# Editing a nanobody against a Myxococcota inorganic diphosphatase

The target is an inorganic diphosphatase from Myxococcota, an enzyme that splits pyrophosphate into two phosphates; the sequence shown may be one domain of it. The binder is a nanobody, a single antibody domain that binds mainly through three loops, CDR1, CDR2 and CDR3. Residues are numbered sequentially along each chain shown, not by an antibody scheme.

Target sequence: MDRRVEVVVEVPRFSPVKRGPSGAVEFISPLPAPFNYGSIPGTLAEDGEPRDVLLLGPRLPRGARGSGLVLGVVRFLDAGVPDPKVIAGERLGAFDRAQLEAFFHVYALAKRLAGRRPTRYEGFVAARDFAHIDALRL

Starting nanobody: EVQLVESGGGLVQPGGSLRLSCTASGMTYPIHAMGWYRQAPGNQRELAATIFRSGNTIYADSVKGRFTISRDKNTVYLQMNSLKPEDTAVYYCHLRLKLPPLYSLHYWGQGTQVTVSS

This is the structural model for those sequences.
Amino acid sequence: MDRRVEVVVEVPRFSPVKRGPSGAVEFISPLPAPFNYGSIPGTLAEDGEPRDVLLLGPRLPRGARGSGLVLGVVRFLDAGVPDPKVIAGERLGAFDRAQLEAFFHVYALAKRLAGRRPTRYEGFVAARDFAHIDALRL
Amino acid sequence: EVQLVESGGGLVQPGGSLRLSCTASGMTYPIHAMGWYRQAPGNQRELAATIFRSGNTIYADSVKGRFTISRDKNTVYLQMNSLKPEDTAVYYCHLRLKLPPLYSLHYWGQGTQVTVSS
């Protein structure tokens, strides 16, 4: 069940600034994430875009290609809509788990305070506990 | 300010048809997805159909082959054919705007009642 994926980084770990494809400032994050964010090239998610993924580990610059094992999925409810997040990395240690959970709890709180309800972190599901990892379309 | 204006609900006999529409305005970000969720009394709100900016669509298994979602710019339509009593619910227009990559904004319409009854 171990599956390694390549990740093209779009938003580096702890980045306060998001840039669009043209390099222009597109969005400034109010809460820096403790992970890199990107996508898995050559995949197609249900929305017709490459699969989004959160890559744990050291900060990588925008455009860099990182690699990691599919560790599992964060379950997240965002304004009433399930929005699961695929997590990749080498391992999910206790410290990494705590950072991840703290981030999503604070992110959910910020969204609830902005009137986006119901919004909550609903836990982490390890890759070995997925019935069908193929449903992630990796 | 983002607004969603829904129309098209009502009362219909089993086997009948309805067409829902929802127009979005006031967005400052591109539309990523529009669609319809439904909620029957005592149940959780569930996805009925979604259409993405790419043109890809998703349907709940319970409505496949009977419902057709389509979009013209900022307006989404749900054609509901061969309606069953089990389709009775409040149907909510859903709009998703996607800010990269963690930041989605979700908006909900006020809901329109669809009742399928003899």
């Amino acid at each position: 069940m171990d599956r390694r994926v390549e990740v093209v980084v779009e938003v580096p770990r702890f980045s306060p600034v998001k840039r669009g494809p043209s390099g222009a400032v597109e969005f400034i994050s109010p809460l820096p994430a403790p992970f890199n964010y990107g996508s898995i090239p050559g995949t197609l998610a249900e929305d017709g875009e490459p699969r989004d993924v959160l890559l744990l580990g050291p900060r990588l610059p925008r455009g860099a290609r990182g690699s990691g094992l599919v560790l599992g999925v964060v379950r997240f409810l965002d304004a009433g809509v399930p929005d699961p997040k695929v997590i990749a990395g080498e391992r999910l240690g206790a410290f990494d788990r705590a950072q991840l959970e703290a981030f999503f709890h604070v992110y959910a709180l910020a969204k609830r305070l902005a009137g986006r309800r119901p919004t909550r972190y609903e836990g982490f599901v390890a890759a070995r506990d997925f019935a069908h990892i193929d449903a992630l379309r990796l | 300010e983002v607004q969603l204006v829904e129309s098209g609900g009502g009362l219909v006999q089993p086997g009948g048809s309805l067409r829902l529409s929802c127009t979005a305005s006031g967005m400052t970000y591109p539309i990523h997805a529009m669609g319809w969720y439904r909620q029957a009394p005592g149940n959780q709100r569930e996805l009925a159909a979604t259409i993405f900016r790419s043109g890809n669509t998703i349907y709940a298994d319970s409505v496949k082959g009977r419902f057709t979602i389509s979009r013209d710019k900022n307006t989404v339509y749900l054609q509901m054919n061969s309606l069953k009593p089990e389709d009775t619910a409040v149907y909510y227009c859903h709009l998703r705007l996607k800010l990269p990559p963690l930041y989605s904004l979700h908006y909900w319409g006020q809901g329109t009642q669809v009742t399928v009854s003899s």

Every structure and every verdict on binding below is computed from a modelled interface, not measured.

## The site and the starting interface

The nanobody meets a mixed surface. One part is an acidic loop of the target, with E46, D47, E49 and D52. Another is greasy and aromatic, with F27 on a strand, F35 and Y37 in loops, and F103, F104 and Y107 on a helix. Basic residues K18, K85, K111 and R116 lie around these.

In the starting design, binder residues H32 (CDR1) and F52, S54, N56 and I58 (CDR2) face target E46 and D47. CDR3 covers the rest: K98 pairs with D52, L99 and Y103 meet F27, L102 sits against F35 and Y37, and H106 and Y107 reach V81 and R116. Each round edits the incumbent, the best design so far, and the starting design is the first incumbent.

## K98H

The first round replaces the CDR3 lysine at 98 with histidine. The edit is predicted to impair binding, so the incumbent stays. K98 forms a salt bridge with target D52, whereas H98 makes no lasting contact with the target. Histidine is shorter and mostly uncharged at neutral pH, which probably makes it a poor substitute beside an acid.

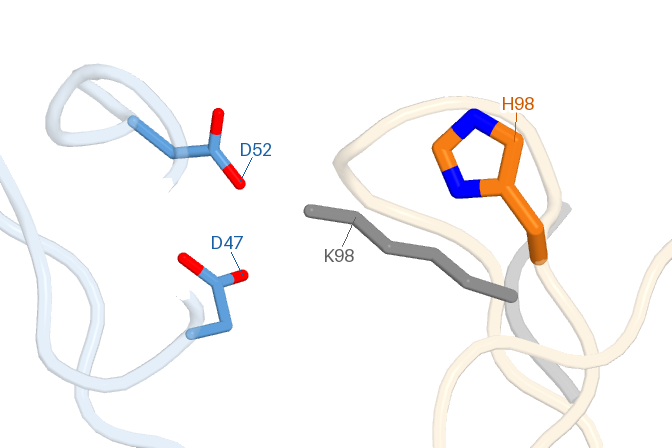
K98H in close-up, with the old side chain in gray, the new one in orange and target residues D47 and D52 in blue. The close-ups each come from a single predicted structure, whose polar contacts are dashed; only those that persist from model to model count as bonds in the text.

## F52V

Here the CDR2 phenylalanine at 52 becomes valine, and the variant is predicted to bind far worse. The starting design remains the incumbent. F52 lies against target E46 and D47; the model cannot place V52 with any confidence. A likely reason is that valine lacks the broad aromatic ring that covers this stretch of loop.

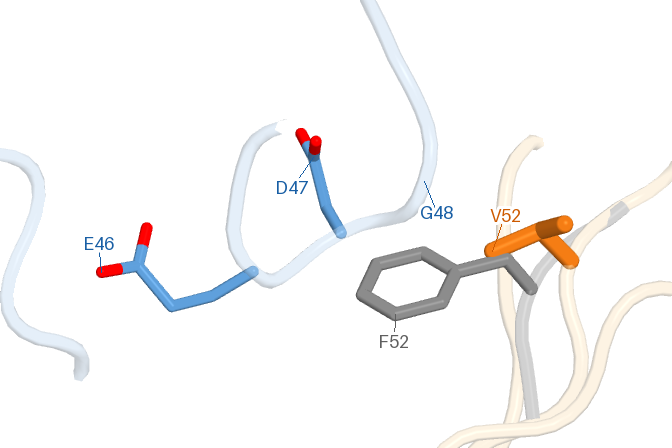
F52V in close-up, with target residues E46, D47 and G48.

## I58Y

This round puts tyrosine in place of isoleucine at CDR2 position 58. It is computed to be strongly unfavorable, and the edit is dropped. I58 rests on target E46, while the position of Y58 is left uncertain by the model. The contacts do not say why tyrosine should cost so much.

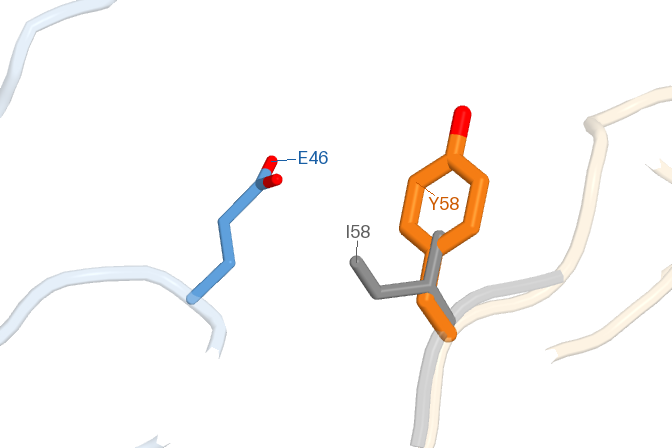
I58Y in close-up, with the variant laid onto the earlier design's pose and target residue E46 shown.

## Y103G

The CDR3 tyrosine at 103 is cut back to glycine. The result is predicted to bind worse, and the incumbent is unchanged. Y103 packs against target F27, S29 and Y107 and hydrogen-bonds to S29; G103 only grazes Y107. Two neighbors also lose contacts: the backbone of P101 no longer bonds to target Y37, and binder Y107 no longer packs on R116. Glycine has no side chain to fill the space, which probably accounts for much of the loss.

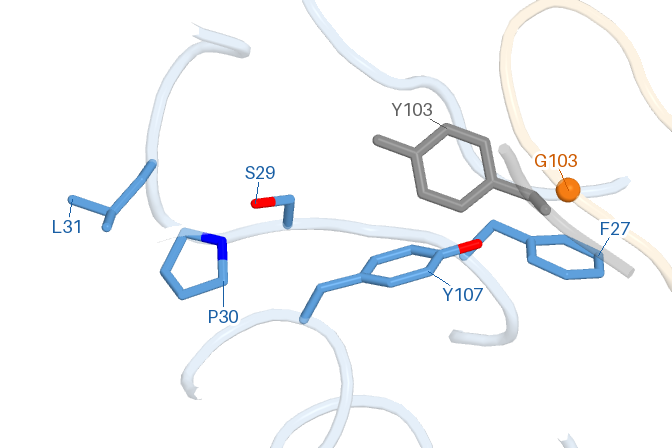
Y103G in close-up, with target residues F27, S29, P30, L31 and Y107.

## K98E/S104N

Two CDR3 edits arrive together: lysine 98 to glutamate and serine 104 to asparagine. The pair is predicted to be damaging, and neither is kept. K98 had its salt bridge to target D52, and S104 a backbone hydrogen bond to K111; neither new residue is confidently placed. Glutamate would set a negative charge near the negative D52, a plausible source of trouble, but this round cannot divide the blame between the edits.

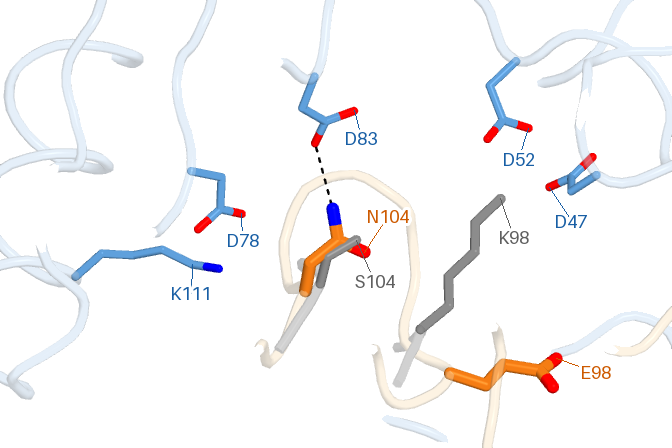
K98E/S104N in close-up, with target residues D47, D52, D78, D83 and K111.

## L99D

Leucine 99 in CDR3 becomes aspartate, and binding is predicted to be worse. The starting design is still the one to beat. L99 packs on target F27, an aromatic residue, but D99 has no reliable position in the model. A charged side chain is probably a poor partner for that greasy surface.

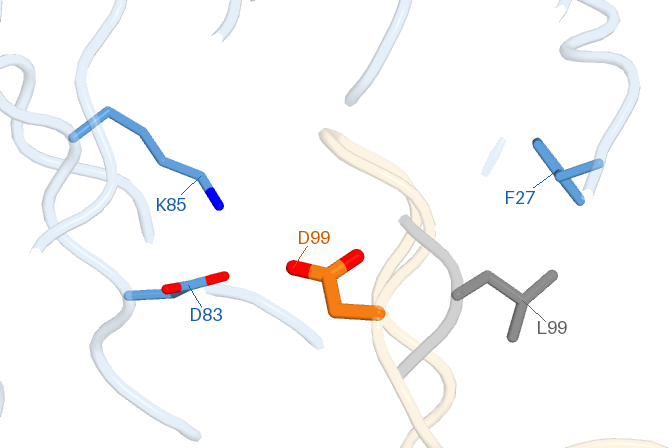
L99D in close-up, with target residues F27, D83 and K85.

## Y103F

Position 103 returns, this time with phenylalanine, which differs from tyrosine only by the missing hydroxyl. The edit is predicted to be tolerated, with binding about the same, so it does not displace the incumbent. F103 of the binder still packs on target F27 and Y107, but gives up the contact and hydrogen bond with S29. Nearby, binder L105 gains packing on E26. The aromatic ring seems to matter more here than the hydroxyl.

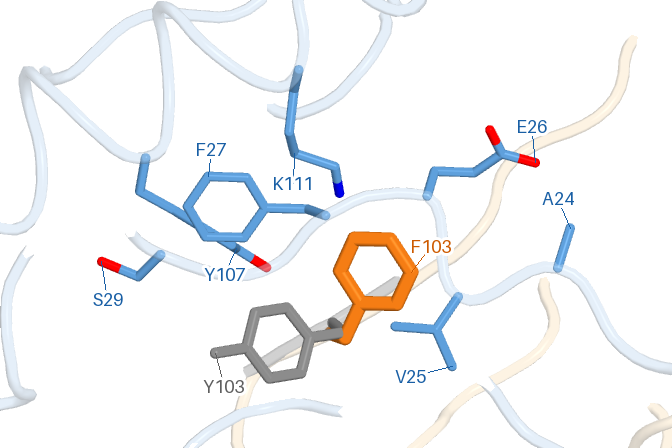
Y103F in close-up, with target residues A24, V25, E26, F27, S29, Y107 and K111.

## F52L

Leucine now takes the place of F52 in CDR2. It is predicted to bind far worse, and F52 stays. The original ring packs on target E46 and D47, and L52, like V52 before it, has no dependable placement. Leucine is larger than valine and still greasy, so the shared defect may be the loss of aromaticity.

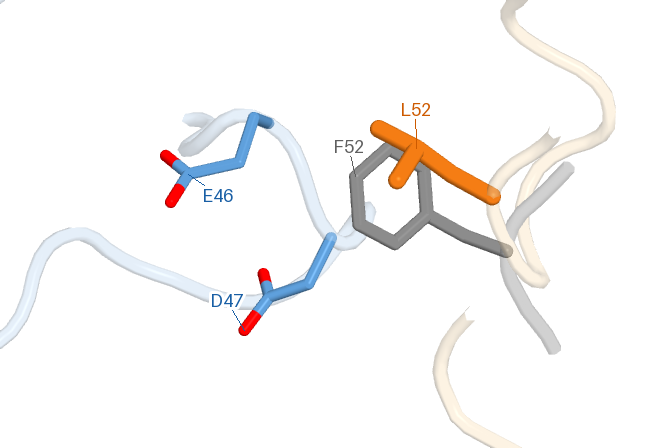
F52L in close-up, with target residues E46 and D47.

## I58R

This edit swaps isoleucine 58 for arginine, and the computed binding barely moves. The incumbent therefore keeps its isoleucine. R58 still packs on target E46 and adds a salt bridge to it, while the backbone of L102 gains a hydrogen bond to K85. Opposite charges suit each other, but the new contacts bring no predicted gain; perhaps holding the long, charged side chain in place offsets them.

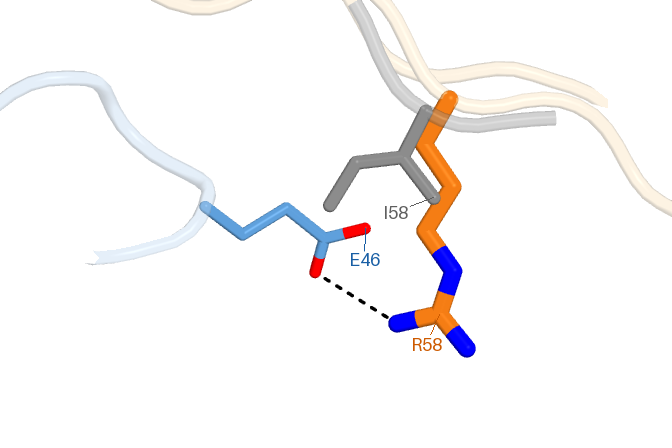
I58R in close-up, with target residue E46.

## P101S

Proline 101, in the middle of CDR3, becomes serine. The variant is predicted to bind better and becomes the new incumbent. P101 packed on target V11 and Y37; S101 gives up that packing but keeps the backbone hydrogen bond to Y37. Elsewhere, N56 now packs on D47, and L102 packs on Y107 and bonds through its backbone to K85. Serine is less rigid than proline, which may let the loop settle more closely. The K85 bond alone is unlikely to explain the gain, since it also appeared with I58R.

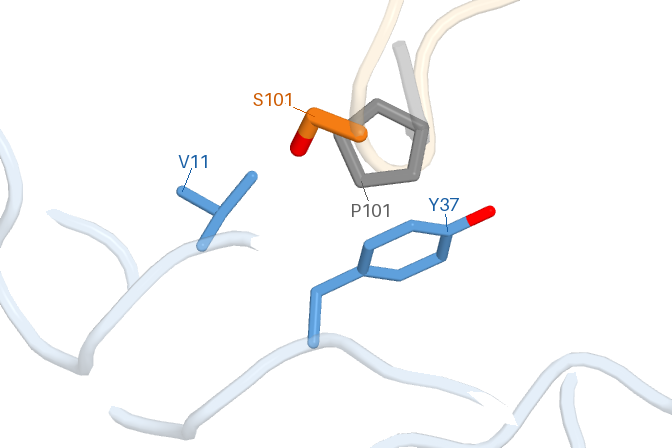
P101S in close-up, with target residues V11 and Y37.

## Y103T/L105E

On the P101S background, tyrosine 103 becomes threonine and leucine 105 becomes glutamate, both in CDR3. Together they are predicted to bind far worse, and the incumbent holds. T103 still packs on target Y107, as Y103 did in this incumbent, and E105 keeps its packing on R116 while adding a salt bridge. The listed contacts thus look no poorer. The small, non-aromatic threonine may be at fault, but the pairing leaves that unproven.

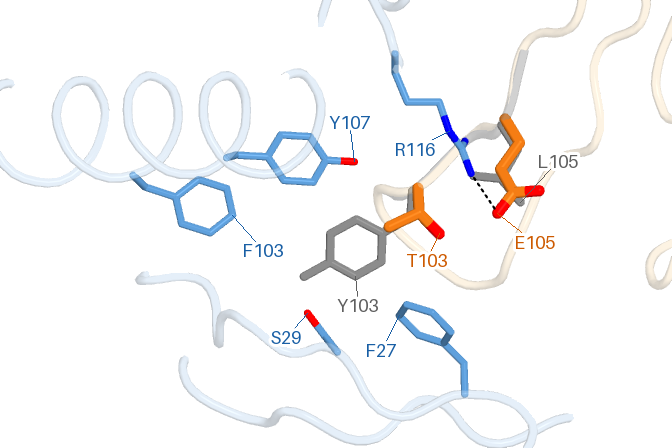
Y103T/L105E in close-up, with target residues F27, S29, F103, Y107 and R116.

## H32S

The CDR1 histidine at 32 is replaced by serine, with a large predicted loss of binding. The edit is not carried forward. H32 both packs on target D47 and hydrogen-bonds to it, and S32 is not placed with confidence. Serine is polar too, but probably too small to fill the histidine's role.

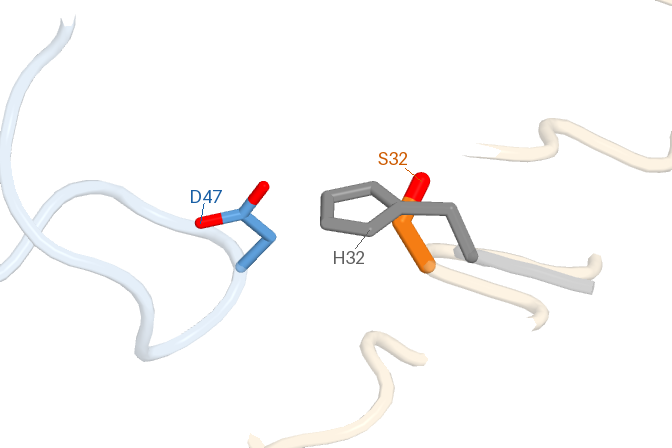
H32S in close-up, with target residue D47.

## Y107R

Binder tyrosine 107, near the end of CDR3, becomes arginine. This is computed to be highly unfavorable, and the P101S design stays in place. Y107 packs on target R116 and hydrogen-bonds to it; the model gives R107 no trustworthy position. Two positive charges facing each other would tend to repel, a likely reason for the drop.

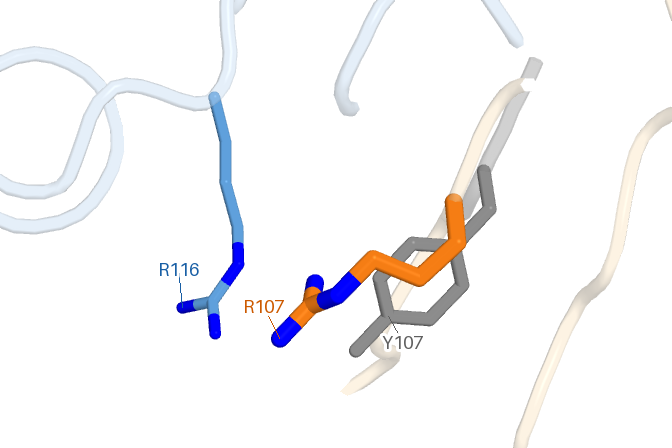
Y107R in close-up, with target residue R116.

## R96K/H106N

Two more CDR3 edits come as a pair: arginine 96 to lysine and histidine 106 to asparagine. The pair is predicted to improve binding, and both edits enter the incumbent. Residue 96 lightly touches target D83 before and after. H106 packed on D78, A79 and V81; N106 keeps only V81 but hydrogen-bonds to the backbone of D78, and S104 gains a hydrogen bond to D78. Asparagine's polar side chain suits such bonding, so the contact changes point toward position 106, though the edits were not tested apart.

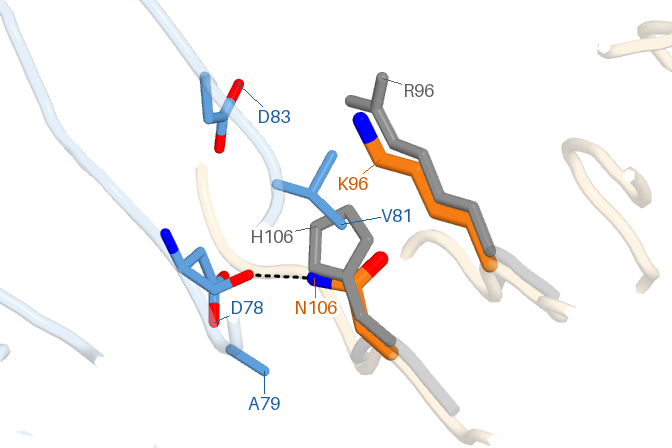
R96K/H106N in close-up, with target residues D78, A79, V81 and D83.

## P100S

Proline 100, next to the earlier serine edit, also becomes serine. The design is predicted to bind far better and takes over as incumbent. P100 merely brushed target V11 and K18, whereas S100 packs on K18. Around it, the L99 backbone bonds to K18, and S101 bonds to E10 through both backbone and side chain. Some contacts go: Y29 with E26, L102 with Y107, and S104 with D78. Removing a second rigid proline may let this stretch follow the target more closely.

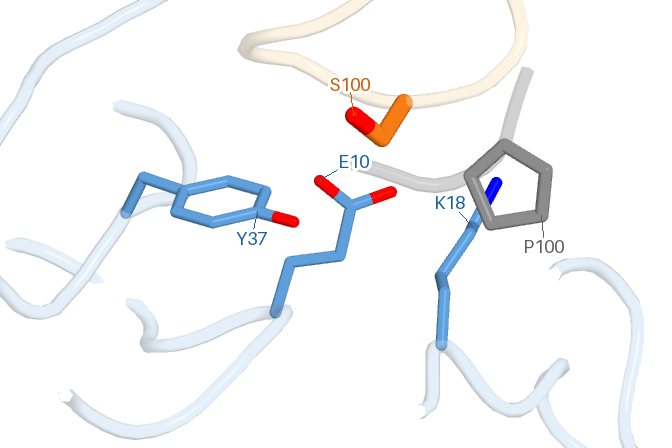
P100S in close-up, with target residues E10, K18 and Y37.

## S101I/N106H

Serine 101 becomes isoleucine, and asparagine 106 goes back to histidine. The combination is predicted to be severely damaging, so both positions stay as they were. I101 packs on target Y37, G38 and D52 and keeps its backbone bond to K85, but the hydrogen bonds to E10 and G38 vanish. H106 recovers packing on D78 and A79 while losing its side-chain bonds to D78. Swapping polar groups for greasy bulk probably hurts near E10, but the share of each edit is unknown.

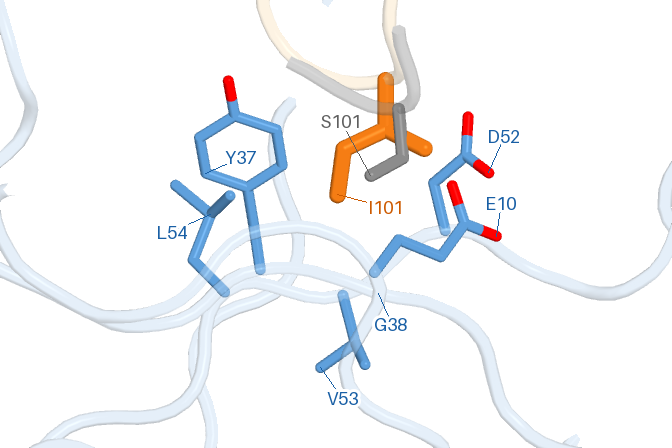
S101I/N106H in close-up, with target residues E10, Y37, G38, D52, V53 and L54.

## Y29G/L99F

This round trims the CDR1 tyrosine at 29 to glycine and turns leucine 99 into phenylalanine. The pair is predicted to be neutral, and the incumbent does not change. Y29 had only slight contact with target E26 and F27, and G29 has none that lasts. F99 keeps both the packing on F27 and the backbone bond to K18. Two hydrogen bonds disappear, Y103 to S29 and N106 to D78. Phenylalanine is greasy like leucine, which fits its acceptance beside F27.

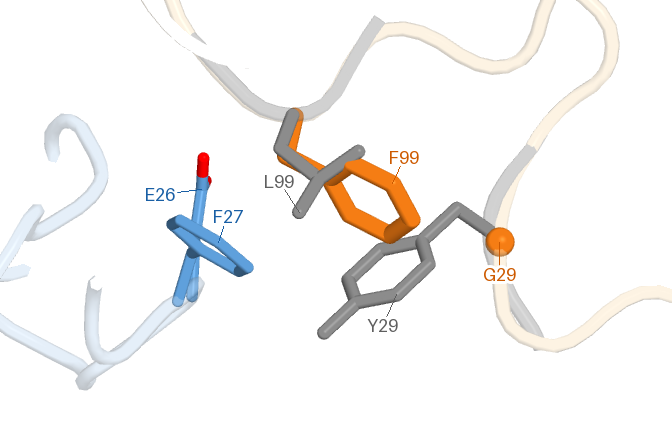
Y29G/L99F in close-up, with target residues E26 and F27.

## F52G/S54G

Two CDR2 residues, phenylalanine 52 and serine 54, both become glycine. Binding is predicted to be far worse, and the edits are rejected. G52 only skims target D47, G48 and E49, and S54's side-chain bond to the D47 backbone gives way to a backbone bond from G54 to E49. H32 gains packing on E49, and A33 and T50 on D47, yet N56 and I58 lose E46, and Y103 loses F103. The new contacts apparently do not make up for the missing side chains, though the two losses cannot be separated.

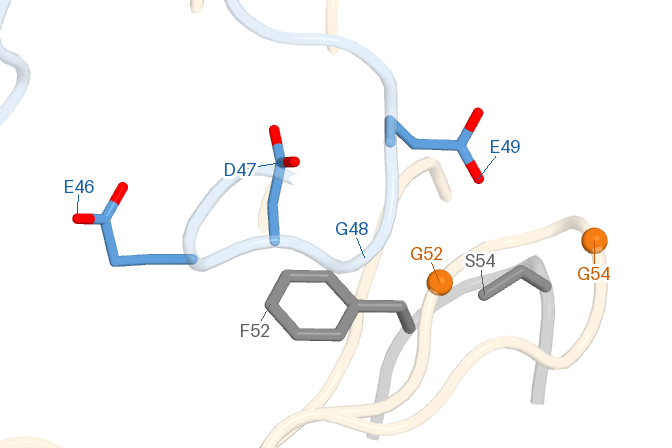
F52G/S54G in close-up, with target residues E46, D47, G48 and E49.

## The final design

The best design overall is the P100S incumbent, which carries R96K, P100S, P101S and H106N. It is predicted to bind far better than the starting design, with a confidently modelled interface.

Final nanobody: EVQLVESGGGLVQPGGSLRLSCTASGMTYPIHAMGWYRQAPGNQRELAATIFRSGNTIYADSVKGRFTISRDKNTVYLQMNSLKPEDTAVYYCHLKLKLSSLYSLNYWGQGTQVTVSS

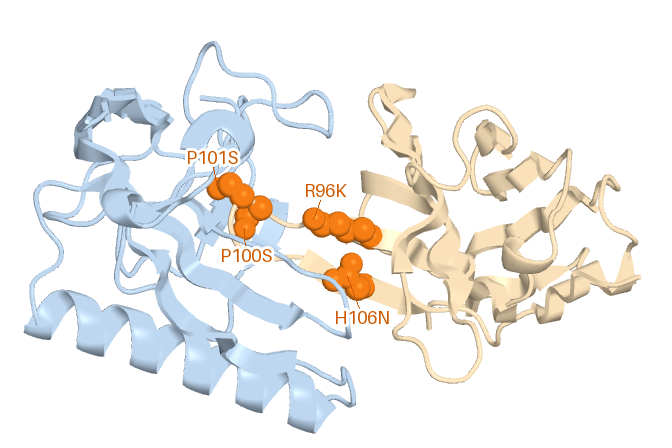
The whole final complex, with the target in pale blue, the binder in pale orange, and the side chains that differ from the start as orange spheres.

## What this target wants from a binder

Against the acidic loop at E46 and D47, the predictions favor an aromatic side chain at binder position 52: valine and leucine both fail there, as does glycine alongside S54G. They also favor histidine over serine at 32. At 58, isoleucine and arginine are about equal, while tyrosine is to be avoided. Position 98 is best left as lysine, whose positive charge answers D52; histidine does worse, and so does glutamate when paired with S104N.

Beside F27, position 99 wants a greasy side chain, leucine or apparently phenylalanine, and not aspartate. Position 103 wants an aromatic ring, with tyrosine and phenylalanine nearly equal and glycine worse; threonine was tried only together with L105E. At 107, tyrosine suits R116 and arginine does not.

The predicted gains come from the middle and end of CDR3. Serine is favored over proline at 100 and 101, and isoleucine at 101 looks risky, though it was tested only with N106H. Asparagine at 106 is a promising partner for D78, but its gain came with R96K and remains shared. L102, which packs on F35, Y37, L54, F103 and F104 in the final model, was never edited, so its importance is only suggested by its contacts.

A new contact is also no guarantee: the salt bridges added by I58R and by L105E, the latter alongside Y103T, brought no predicted improvement.